How can a small protein grip a surface where greasy side chains lie right beside charged ones? That was the problem posed by this site on a DUF4326 domain-containing protein from Mycobacterium avium complex, where a helix bearing phenylalanine, leucine and acidic residues met loops rich in aspartate. The binder was a nanobody.

Target sequence: MPERIQRRRVKGFVMPVEAIYVGRPTIFGNPWKVKHGFEVDGPGLYFLGDGYHDADDIDTAHQFAADLYREWLEQGSNSRALACRRIDETAVDRDALDRRRRRILGQLPSLRGRDLACWCPPGLACHGDVLLELANQEVSIGGL

Starting nanobody: EVQLVESGGGLVQAGGSLRLSCVASGITLEDNTMAWYRQPPGNERDWVATIILWKTYYADSVKGRFTVSRDNAKNTLYLQMNSLEPEDTATYYCWDKKNKIWGQGTLVTVSS

Predicted complex (target, then binder):
């Protein structure tokens, strides 16, 4: 069963040979990131407020970032983060994001059966969980 | 002056429903991350639900029974509470994460 692995900067950590790093700056990186452990920032977002002060709030921030990633991969420009005209449209390059989305979806077969590595702690939701699920499905996404 | 004012609390029988409101003044709630917390008598304040833009998240104990929503035209956050049980008895607080302000709270008492 392929799994998500935390990449770490500690003495003795060695990236498993068969694991694929899916964090930034790879194309797989989540355009939406949790900053300072609590704020979510990324395309189509602004004014999310300050971060969370307890574990439930930090968990919610990470789940939200992962949810945005999933919706983007599944729905493209129709995802709510990118379809809402009230969000700062000058800060969003929808064509570039759609091209990147298509490249990610086209590379999902190469992730199938592989462990996926990112920096996120194991107890927090991560875009790596989304990729792991999508890459090991039997069905295609977004008609690709 | 920025204020959050909760209302809609009261006494209700088990199995009943209540709708709590949190009206904001001095700020616009539109894009703010907002949350509901509750403090049972003699206990710590517990997280209930959070709304981040269009996404809502719930504590396991209330998932499926409670619903957060907001009405931007009324600058109001709502908590619809269904299938209430005695363990839901608490003072419920509205929280605006951006401005780091709490409301005064509204008491919900669920009787057997």
């Amino acid at each position: 069963m392929p799994e998500r692995i935390q990449r770490r900067r500690v003495k003795g950590f060695v990236m498993p040979v068969e694991a694929i790093y899916v964090g930034r700056p790879t194309i797989f990186g989540n355009p939406w990131k949790v900053k300072h452990g609590f704020e979510v920032d990324g395309p189509g977002l602004y004014f999310l407020g300050d971060g969370y002060h307890d574990a439930d709030d930090i968990d919610t921030a990470h789940q939200f970032a992962a949810d945005l990633y999933r919706e983007w991969l599944e729905q493209g420009s129709n995802s709510r983060a990118l379809a809402c005209r009230r969000i700062d449209e000058t800060a969003v390059d929808r064509d570039a994001l759609d091209r990147r989305r298509r490249r990610i979806l086209g590379q999902l077969p190469s992730l199938r059966g592989r462990d996926l590595a990112c920096w996120c702690p194991p107890g927090l939701a991560c875009h790596g969980d989304v990729l792991l699920e999508l890459a090991n499905q039997e069905v295609s996404i977004g008609g690709l | 002056e920025v204020q959050l004012v909760e209302s809609g609390g009261g006494l209700v029988q088990a199995g009943g429903s209540l709708r709590l409101s949190c009206v904001a003044s001095g700020i616009t709630l539109e894009d703010n991350t907002m949350a509901w917390y509750r403090q049972p008598p003699g206990n710590e304040r517990d997280w209930v639900a959070t709304i981040i833009l269009w996404k809502t998240y719930y504590a396991d104990s209330v998932k499926g029974r409670f619903t957060v929503s907001r009405d931007n035209a009324k600058n109001t956050l709502y908590l619809q509470m269904n299938s209430l049980e005695p363990e839901d008895t608490a003072t419920y607080y509205c929280w605006d994460k951006k401005n780091k302000i709490w409301g005064q709270g509204t008491l919900v008492t669920v009787s057997s």

Every structure described here was computed rather than measured, as was every gain, loss or tie. Numbering runs sequentially along each chain and follows no antibody scheme.

At the start, the binder's CDR2 laid Ile52, Lys55 and Tyr57 against target Phe64, with Leu53 and Trp54 covering nearby residues. In CDR1, Glu30 and Asp31 formed salt bridges with target Arg86. A script made each variant from the best design so far, called the baseline.

## Variant 1: Tyr57Phe

The CDR2 change Tyr57Phe was strongly disfavored by the calculation. The tyrosine had rested on target Thr60, Gln63 and Phe64 while hydrogen bonding to Asp67. Phenylalanine kept the ring but lacked the hydroxyl, and the binder could no longer be placed reliably, which suggested that the bond to target Asp67 helped anchor it.

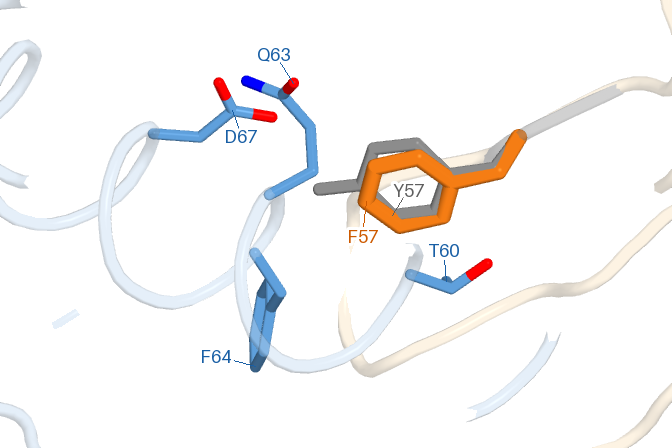
Tyr57Phe laid onto the earlier pose, with the old side chain gray, the new one orange, and target Thr60, Gln63, Phe64 and Asp67 blue. Only one of the repeated predictions is pictured each time, with dashes for its possible hydrogen bonds; the description keeps to bonds found in a majority of the models.

## Variant 2: Lys55Tyr

Lys55Tyr, also in CDR2, came out ahead in the prediction and became the baseline. Lysine had formed salt bridges with target Asp67 and Glu71. Tyrosine gave these up but stayed against Phe64 and Asp67, reached Leu68, and hydrogen bonded to Glu71 and the Asp67 backbone. Elsewhere, binder Lys97 gained a salt bridge with target Asp56. Broader packing, or these wider adjustments, may have outweighed the lost charge pairing.

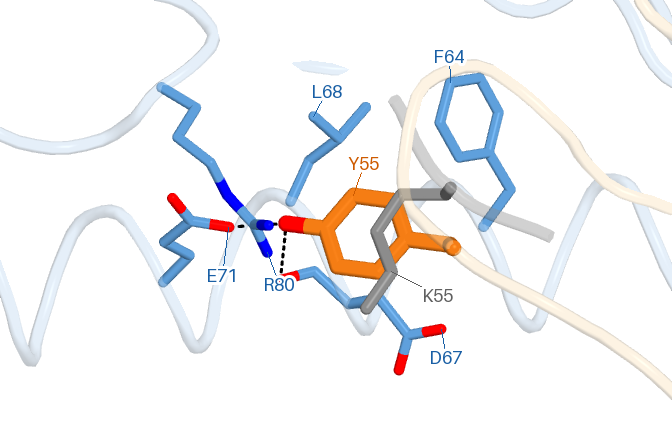
Lys55Tyr beside target Phe64, Asp67, Leu68 and Glu71.

## Variant 3: Ile52Val/Tyr55Leu/Lys98Asp

Ile52Val/Tyr55Leu/Lys98Asp was expected to be a much weaker binder. In CDR2, valine shortened a side chain that had touched target His53, Ala55 and Phe64, and leucine could not make the tyrosine's hydrogen bonds. In CDR3, aspartate reversed a charge beside target Tyr52. No dependable complex emerged, and the blame could not be divided.

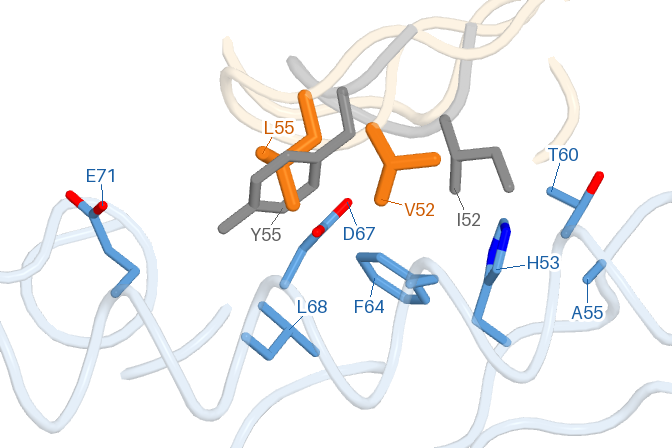
Tyr55Leu and Ile52Val with target His53, Phe64, Asp67 and Glu71.

## Variant 4: Lys98Asp

On its own, Lys98Asp was predicted to destabilize the complex severely. The long lysine had leaned on target Tyr52, whereas the aspartate variant found no convincing position. In this background, a short carboxylate may have fitted poorly beside a target loop that was already acidic.

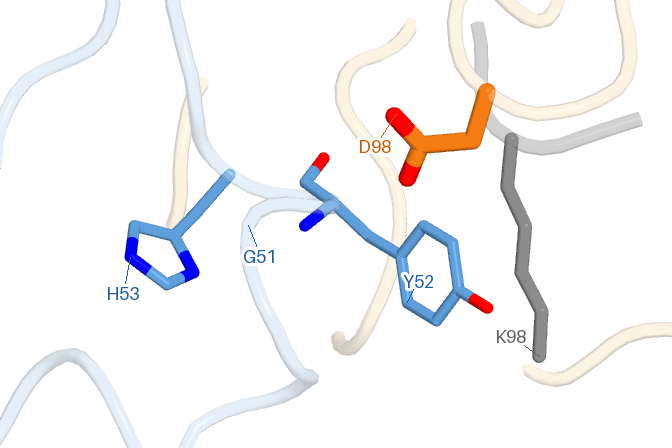
Lys98Asp overlaid on the earlier pose, near target Gly51, Tyr52 and His53.

## Variant 5: Asp31Tyr/Tyr55Lys/Lys98Arg

Asp31Tyr/Tyr55Lys/Lys98Arg, with a change in each CDR, was inferior by the score. Binder Tyr31 packed against and hydrogen bonded to target Arg86, where aspartate had made only glancing contacts. However, the restored Lys55, though paired with target Asp67, lost Leu68 and Glu71, and binder Arg98 merely grazed the loop around target Tyr52. Binder Thr33 also lost its bonds to that tyrosine's backbone. The losses apparently outweighed the gains, though no change was isolated.

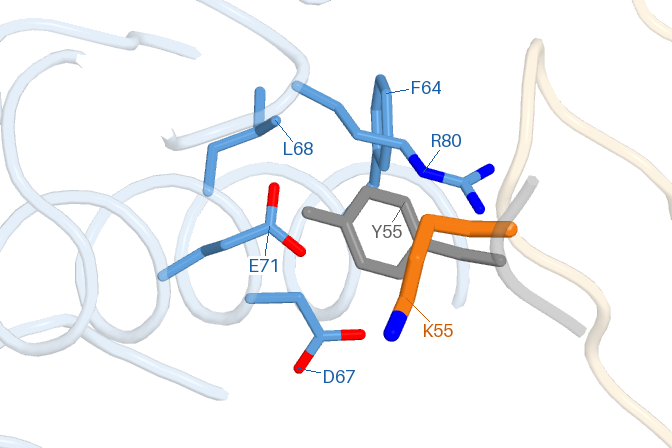
Tyr55Lys with target Phe64, Asp67, Leu68 and Glu71.

## Variant 6: Thr33Ser

Thr33Ser in CDR1 came out about level in the prediction and was not kept. Threonine had hydrogen bonded along the target backbone from Tyr52 to Asp54, while serine, lacking the methyl group, held only Asp54. Binder Trp95 and Lys97 let go of target Asp56, and binder Trp54 picked up target Leu48. The contacts did not explain why these losses cost so little.

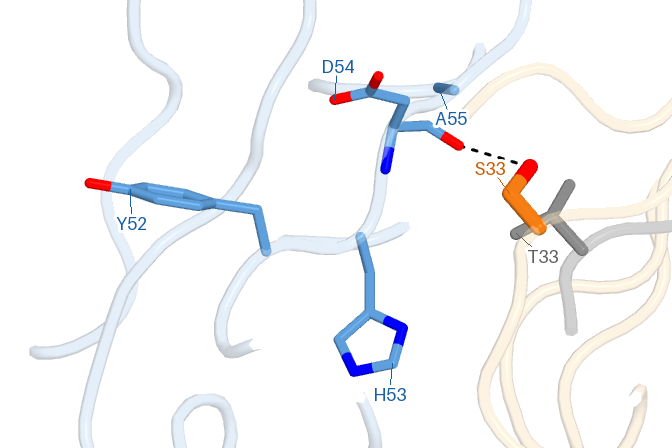
Thr33Ser alongside target Tyr52, His53, Asp54 and Ala55.

## Variant 7: Asn32Val/Tyr57Trp/Trp95Tyr

The calculation heavily disfavored Asn32Val/Tyr57Trp/Trp95Tyr. Binder Asn32 had only brushed target Tyr52, but binder Tyr57 had hydrogen bonded to target Asp67, and Trp95 in CDR3 to target Asp56. The variant had no trustworthy pose. A bulkier ring without a hydroxyl at position 57 was a plausible culprit, given Tyr57Phe, but the other changes could have contributed.

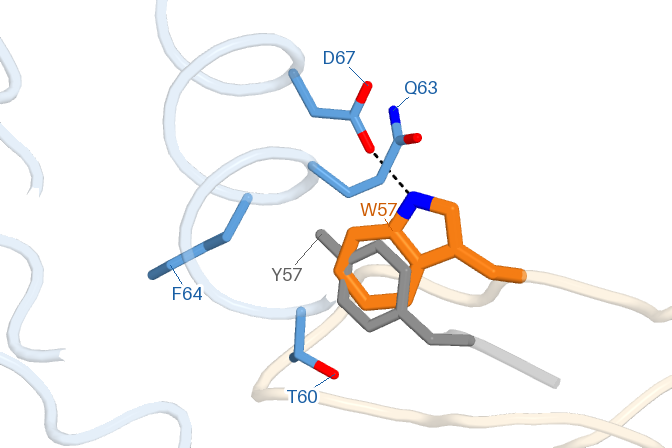
Tyr57Trp with target Thr60, Gln63, Phe64 and Asp67.

## Variant 8: Ile52Met

Ile52Met fell far behind in the prediction. This CDR2 isoleucine had fitted between the target's loop, at His53 and Ala55, and its helix, at Phe64. Methionine is also hydrophobic, but longer and unbranched, and it left the binder without a settled placement. Shape therefore seemed to matter here.

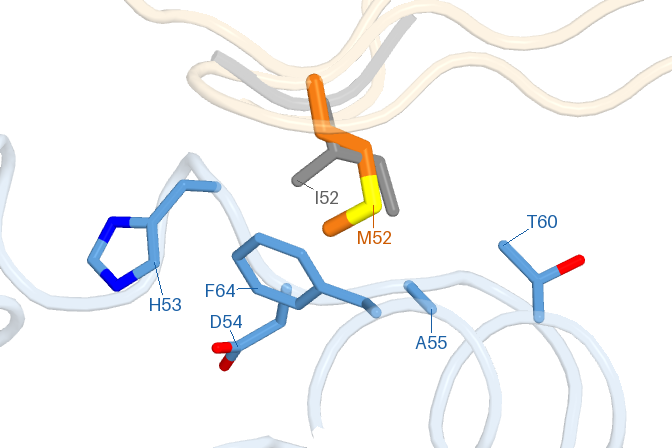
Ile52Met set onto the earlier pose, among target His53, Ala55, Thr60 and Phe64.

## Variant 9: Ile52Thr

With Ile52Thr, the nanobody was expected to be a far weaker binder. Threonine kept the branching near the backbone, but was smaller and brought a hydroxyl to the spot that had packed on target Phe64. No reliable complex was found, perhaps because burying a polar group without a partner is costly.

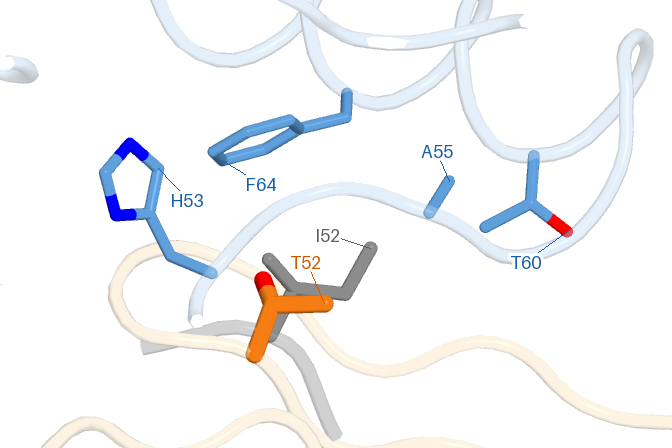
Ile52Thr on the earlier pose, with target His53, Ala55, Thr60 and Phe64.

## Variant 10: Tyr57Phe

Tyr57Phe, now made in the baseline carrying Tyr55, was again greatly inferior by the score. Binder Tyr57 had still lain along the target helix and bonded to Asp67, and without its hydroxyl the pose became uncertain. The same result in two backgrounds strengthened the case for that hydrogen bond.

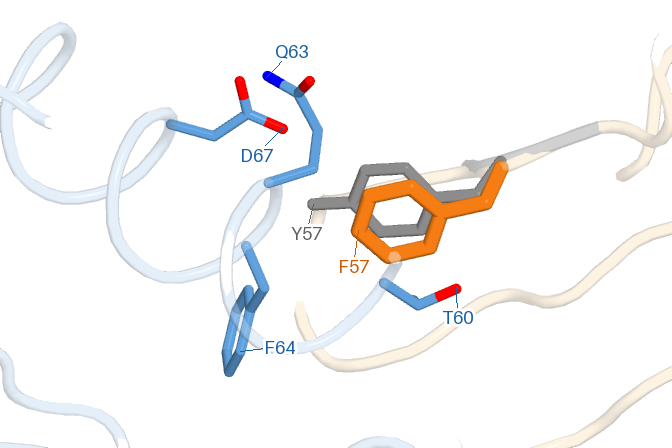
Tyr57Phe superimposed on the earlier pose, by target Thr60, Gln63, Phe64 and Asp67.

## Variant 11: Ile52Thr/Leu53His/Lys98Ala

Ile52Thr/Leu53His/Lys98Ala was predicted to destabilize the complex greatly. Binder Leu53, which had touched target Leu48, His53 and Phe64, became more polar, and alanine removed most of the side chain that had rested on target Tyr52. No clear binding mode remained. Since Ile52Thr alone had already fared very poorly, little could be learned about its companions.

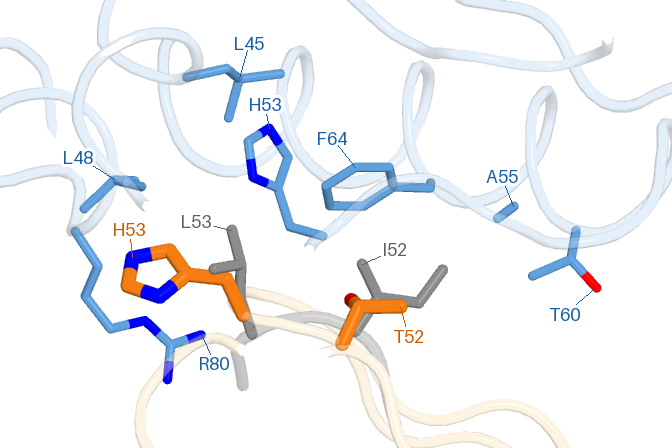
Ile52Thr and Leu53His laid onto the earlier pose, near target Leu48, His53 and Phe64.

## Variant 12: Asn32Glu

Asn32Glu in CDR1 came out behind in the prediction. Asparagine had skimmed target Tyr52, and glutamate did no more with His53. Binder Trp95 and Lys97 lost target Asp56, which bonded to binder Thr50 instead. Thr33Ser had survived similar losses, so they were an incomplete explanation, and extra negative charge near the acidic loop may have played a part.

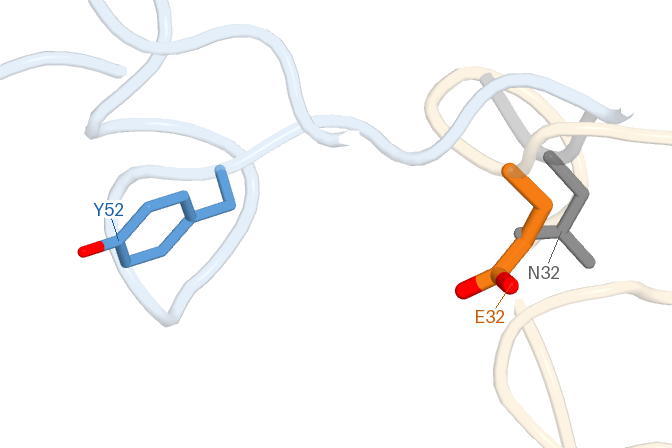
Asn32Glu next to target Tyr52.

## Variant 13: Thr33Ser/Ile52Val/Lys98Asp

Thr33Ser/Ile52Val/Lys98Asp was favored by the calculation, and all three changes entered the baseline. The pose shifted. Binder Ser33 now hydrogen bonded to target His53, Val52 retained target His53 and Phe64, and Asp98 lay against target Leu48 and Gly49 in place of Tyr52. New hydrogen bonds joined binder Asn32 to target Arg86, and framework Trp47 to target Asp56.

Singly, Thr33Ser had been neutral and Lys98Asp strongly disfavored, and Ile52Val/Lys98Asp had fared badly alongside Tyr55Leu. The shift probably gave the aspartate more suitable surroundings, but the credit belonged to the combination.

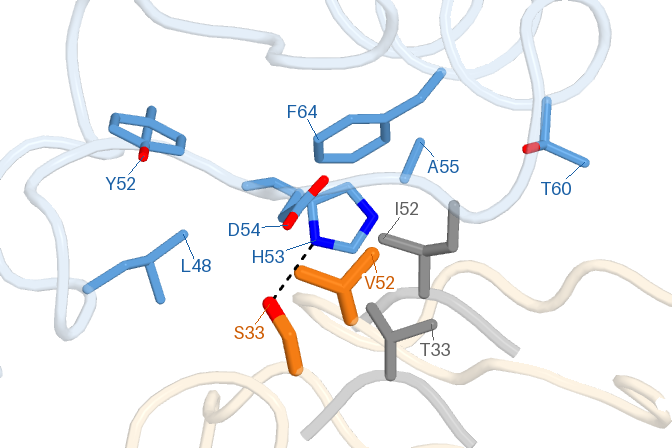
Ile52Val and Thr33Ser with target Tyr52, His53, Asp54 and Phe64.

## Variant 14: Leu53Phe/Tyr55Ser/Lys97Tyr

A much weaker binder was expected from Leu53Phe/Tyr55Ser/Lys97Tyr. In CDR2, Leu53 had touched target Ala81, while Tyr55 had covered target Phe64, Asp67, Leu68 and Arg80. In CDR3, Lys97 had bonded to the backbone of target Asp54 and formed a salt bridge with Asp56, which tyrosine could not reproduce. That loss may have contributed to the unresolved pose, but it was not tested separately.

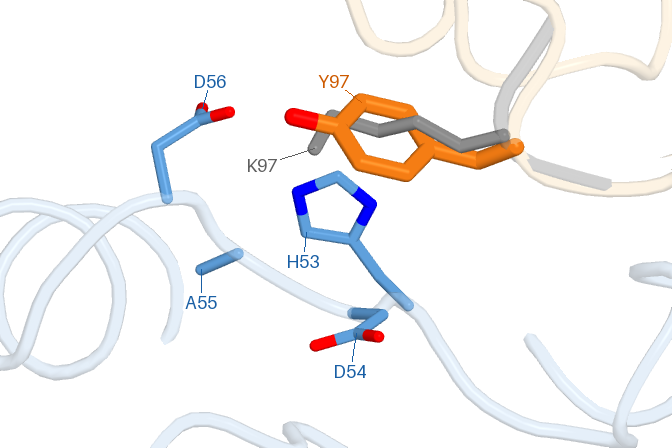
Lys97Tyr placed on the earlier pose, beside target His53, Asp54 and Asp56.

## Variant 15: Glu30Tyr/Lys97Asn/Asp98Trp

Glu30Tyr/Lys97Asn/Asp98Trp was far inferior by the score. It removed the charges that had paired binder Glu30 with target Arg85 and binder Lys97 with target Asp56, and put a large indole where aspartate had met target Leu48 and Gly49. Lost salt bridges or crowding could each have explained why no credible complex appeared.

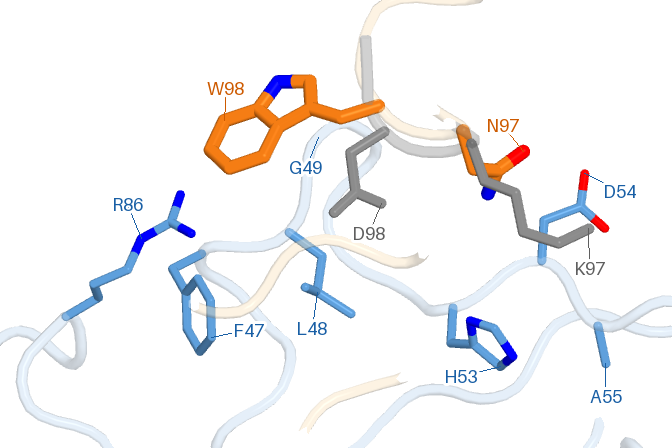
Lys97Asn and Asp98Trp on the earlier pose, with target Leu48, Gly49, His53 and Asp54.

## Variant 16: Tyr55Ala

Tyr55Ala was predicted to stabilize the complex and was carried forward. Alanine kept only the contact with target Phe64, surrendering the tyrosine's wider packing and its bond to Glu71. Meanwhile, binder Trp54 reached target Asp67, binder Asp31 formed a salt bridge with target Arg80, and binder Glu30 gained a backbone hydrogen bond to target Arg86. In the shifted pose, removing the ring may have let other residues settle more favorably, even though tyrosine had earlier improved on lysine.

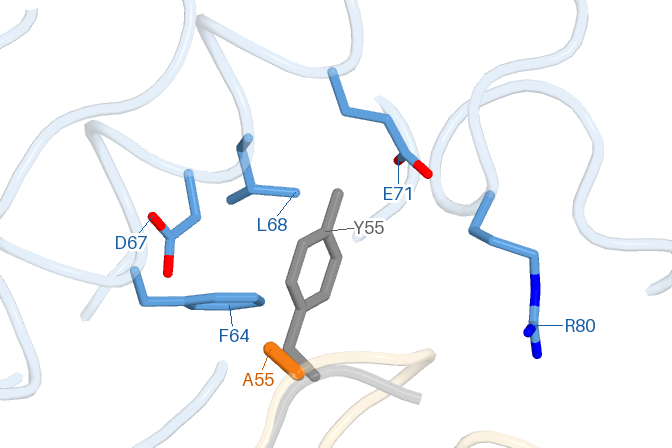
Tyr55Ala facing target Phe64, Asp67, Leu68, Glu71 and Arg80.

## Variant 17: Leu53Phe

Leu53Phe by itself was disfavored by the calculation. Leucine at this CDR2 position had touched only target Ala81, and phenylalanine added Leu45, Phe64, Leu68 and Arg80. These contacts did not account for the decline, although the larger ring may have been an awkward fit.

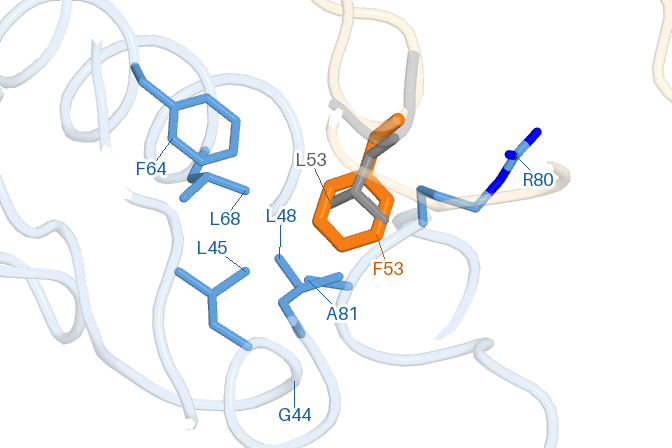
Leu53Phe among target Leu45, Phe64, Leu68, Arg80 and Ala81.

## Variant 18: Asp31Glu/Ser33Thr/Asn99Ser

Asp31Glu/Ser33Thr/Asn99Ser came out far behind in the prediction. Binder Asp31 had lain on target Phe47 and paired with Arg80, and binder Ser33 had bonded to target His53, while Asn99 in CDR3 had no lasting partner. The variant could not be placed with confidence. Slightly larger side chains may have upset a close CDR1 fit, though the changes were not separated.

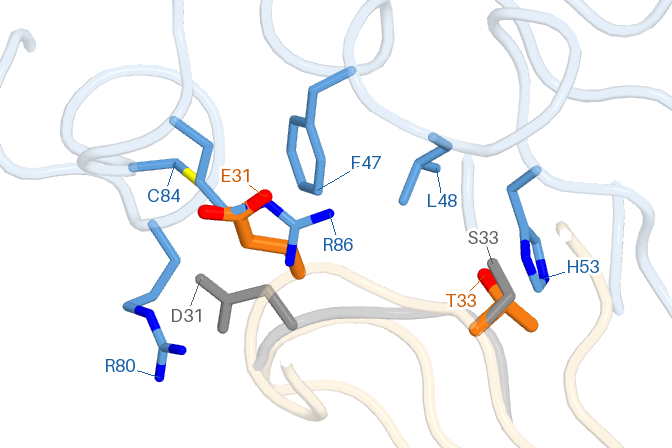
Asp31Glu and Ser33Thr overlaid on the earlier pose, near target Phe47, His53 and Arg80.

## The design and its lessons

The best design overall was variant 16, which differed from the start by Thr33Ser/Ile52Val/Lys55Ala/Lys98Asp. It was expected to be a much stronger binder than the starting nanobody, and its interface was predicted with confidence.

Final nanobody: EVQLVESGGGLVQAGGSLRLSCVASGITLEDNSMAWYRQPPGNERDWVATIVLWATYYADSVKGRFTVSRDNAKNTLYLQMNSLEPEDTATYYCWDKDNKIWGQGTLVTVSS

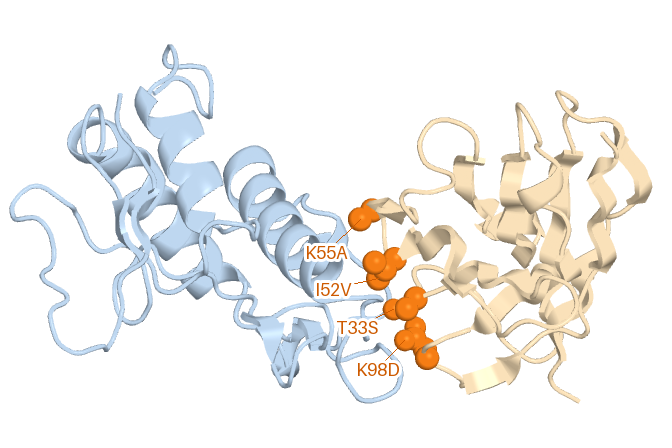
The whole final complex, with the target pale blue, the binder pale orange, and side chains that differ from the start as orange spheres.

Against the target helix, the predictions favored a CDR2 closely fitted around Phe64. Binder position 57 did best as tyrosine, with a hydroxyl for target Asp67, and position 52 as a branched hydrophobic residue, isoleucine at first and valine in the shifted pose. In that pose, leucine was preferred to phenylalanine at 53 and alanine to tyrosine at 55, leaving Trp54 to cover target Asp67, Leu68, Glu71 and Arg80.

Around this core, the favored design matched the target's polar groups, although most of these pairings were not tested singly. Its Glu30, Asp31 and Asn32 faced target Arg80 and Arg86, and its Ser33 bonded to target His53. Binder Trp47, Thr50 and Lys97 converged on target Asp56, and binder Lys100 paired with target Asp50.

The predictions argued against removing the hydroxyl at binder position 57, placing methionine or threonine at 52 or glutamate at 32, and, less certainly, giving up the positive charge at 97. They favored aspartate at 98 only together with Ser33 and Val52, so those residues were best treated as a set.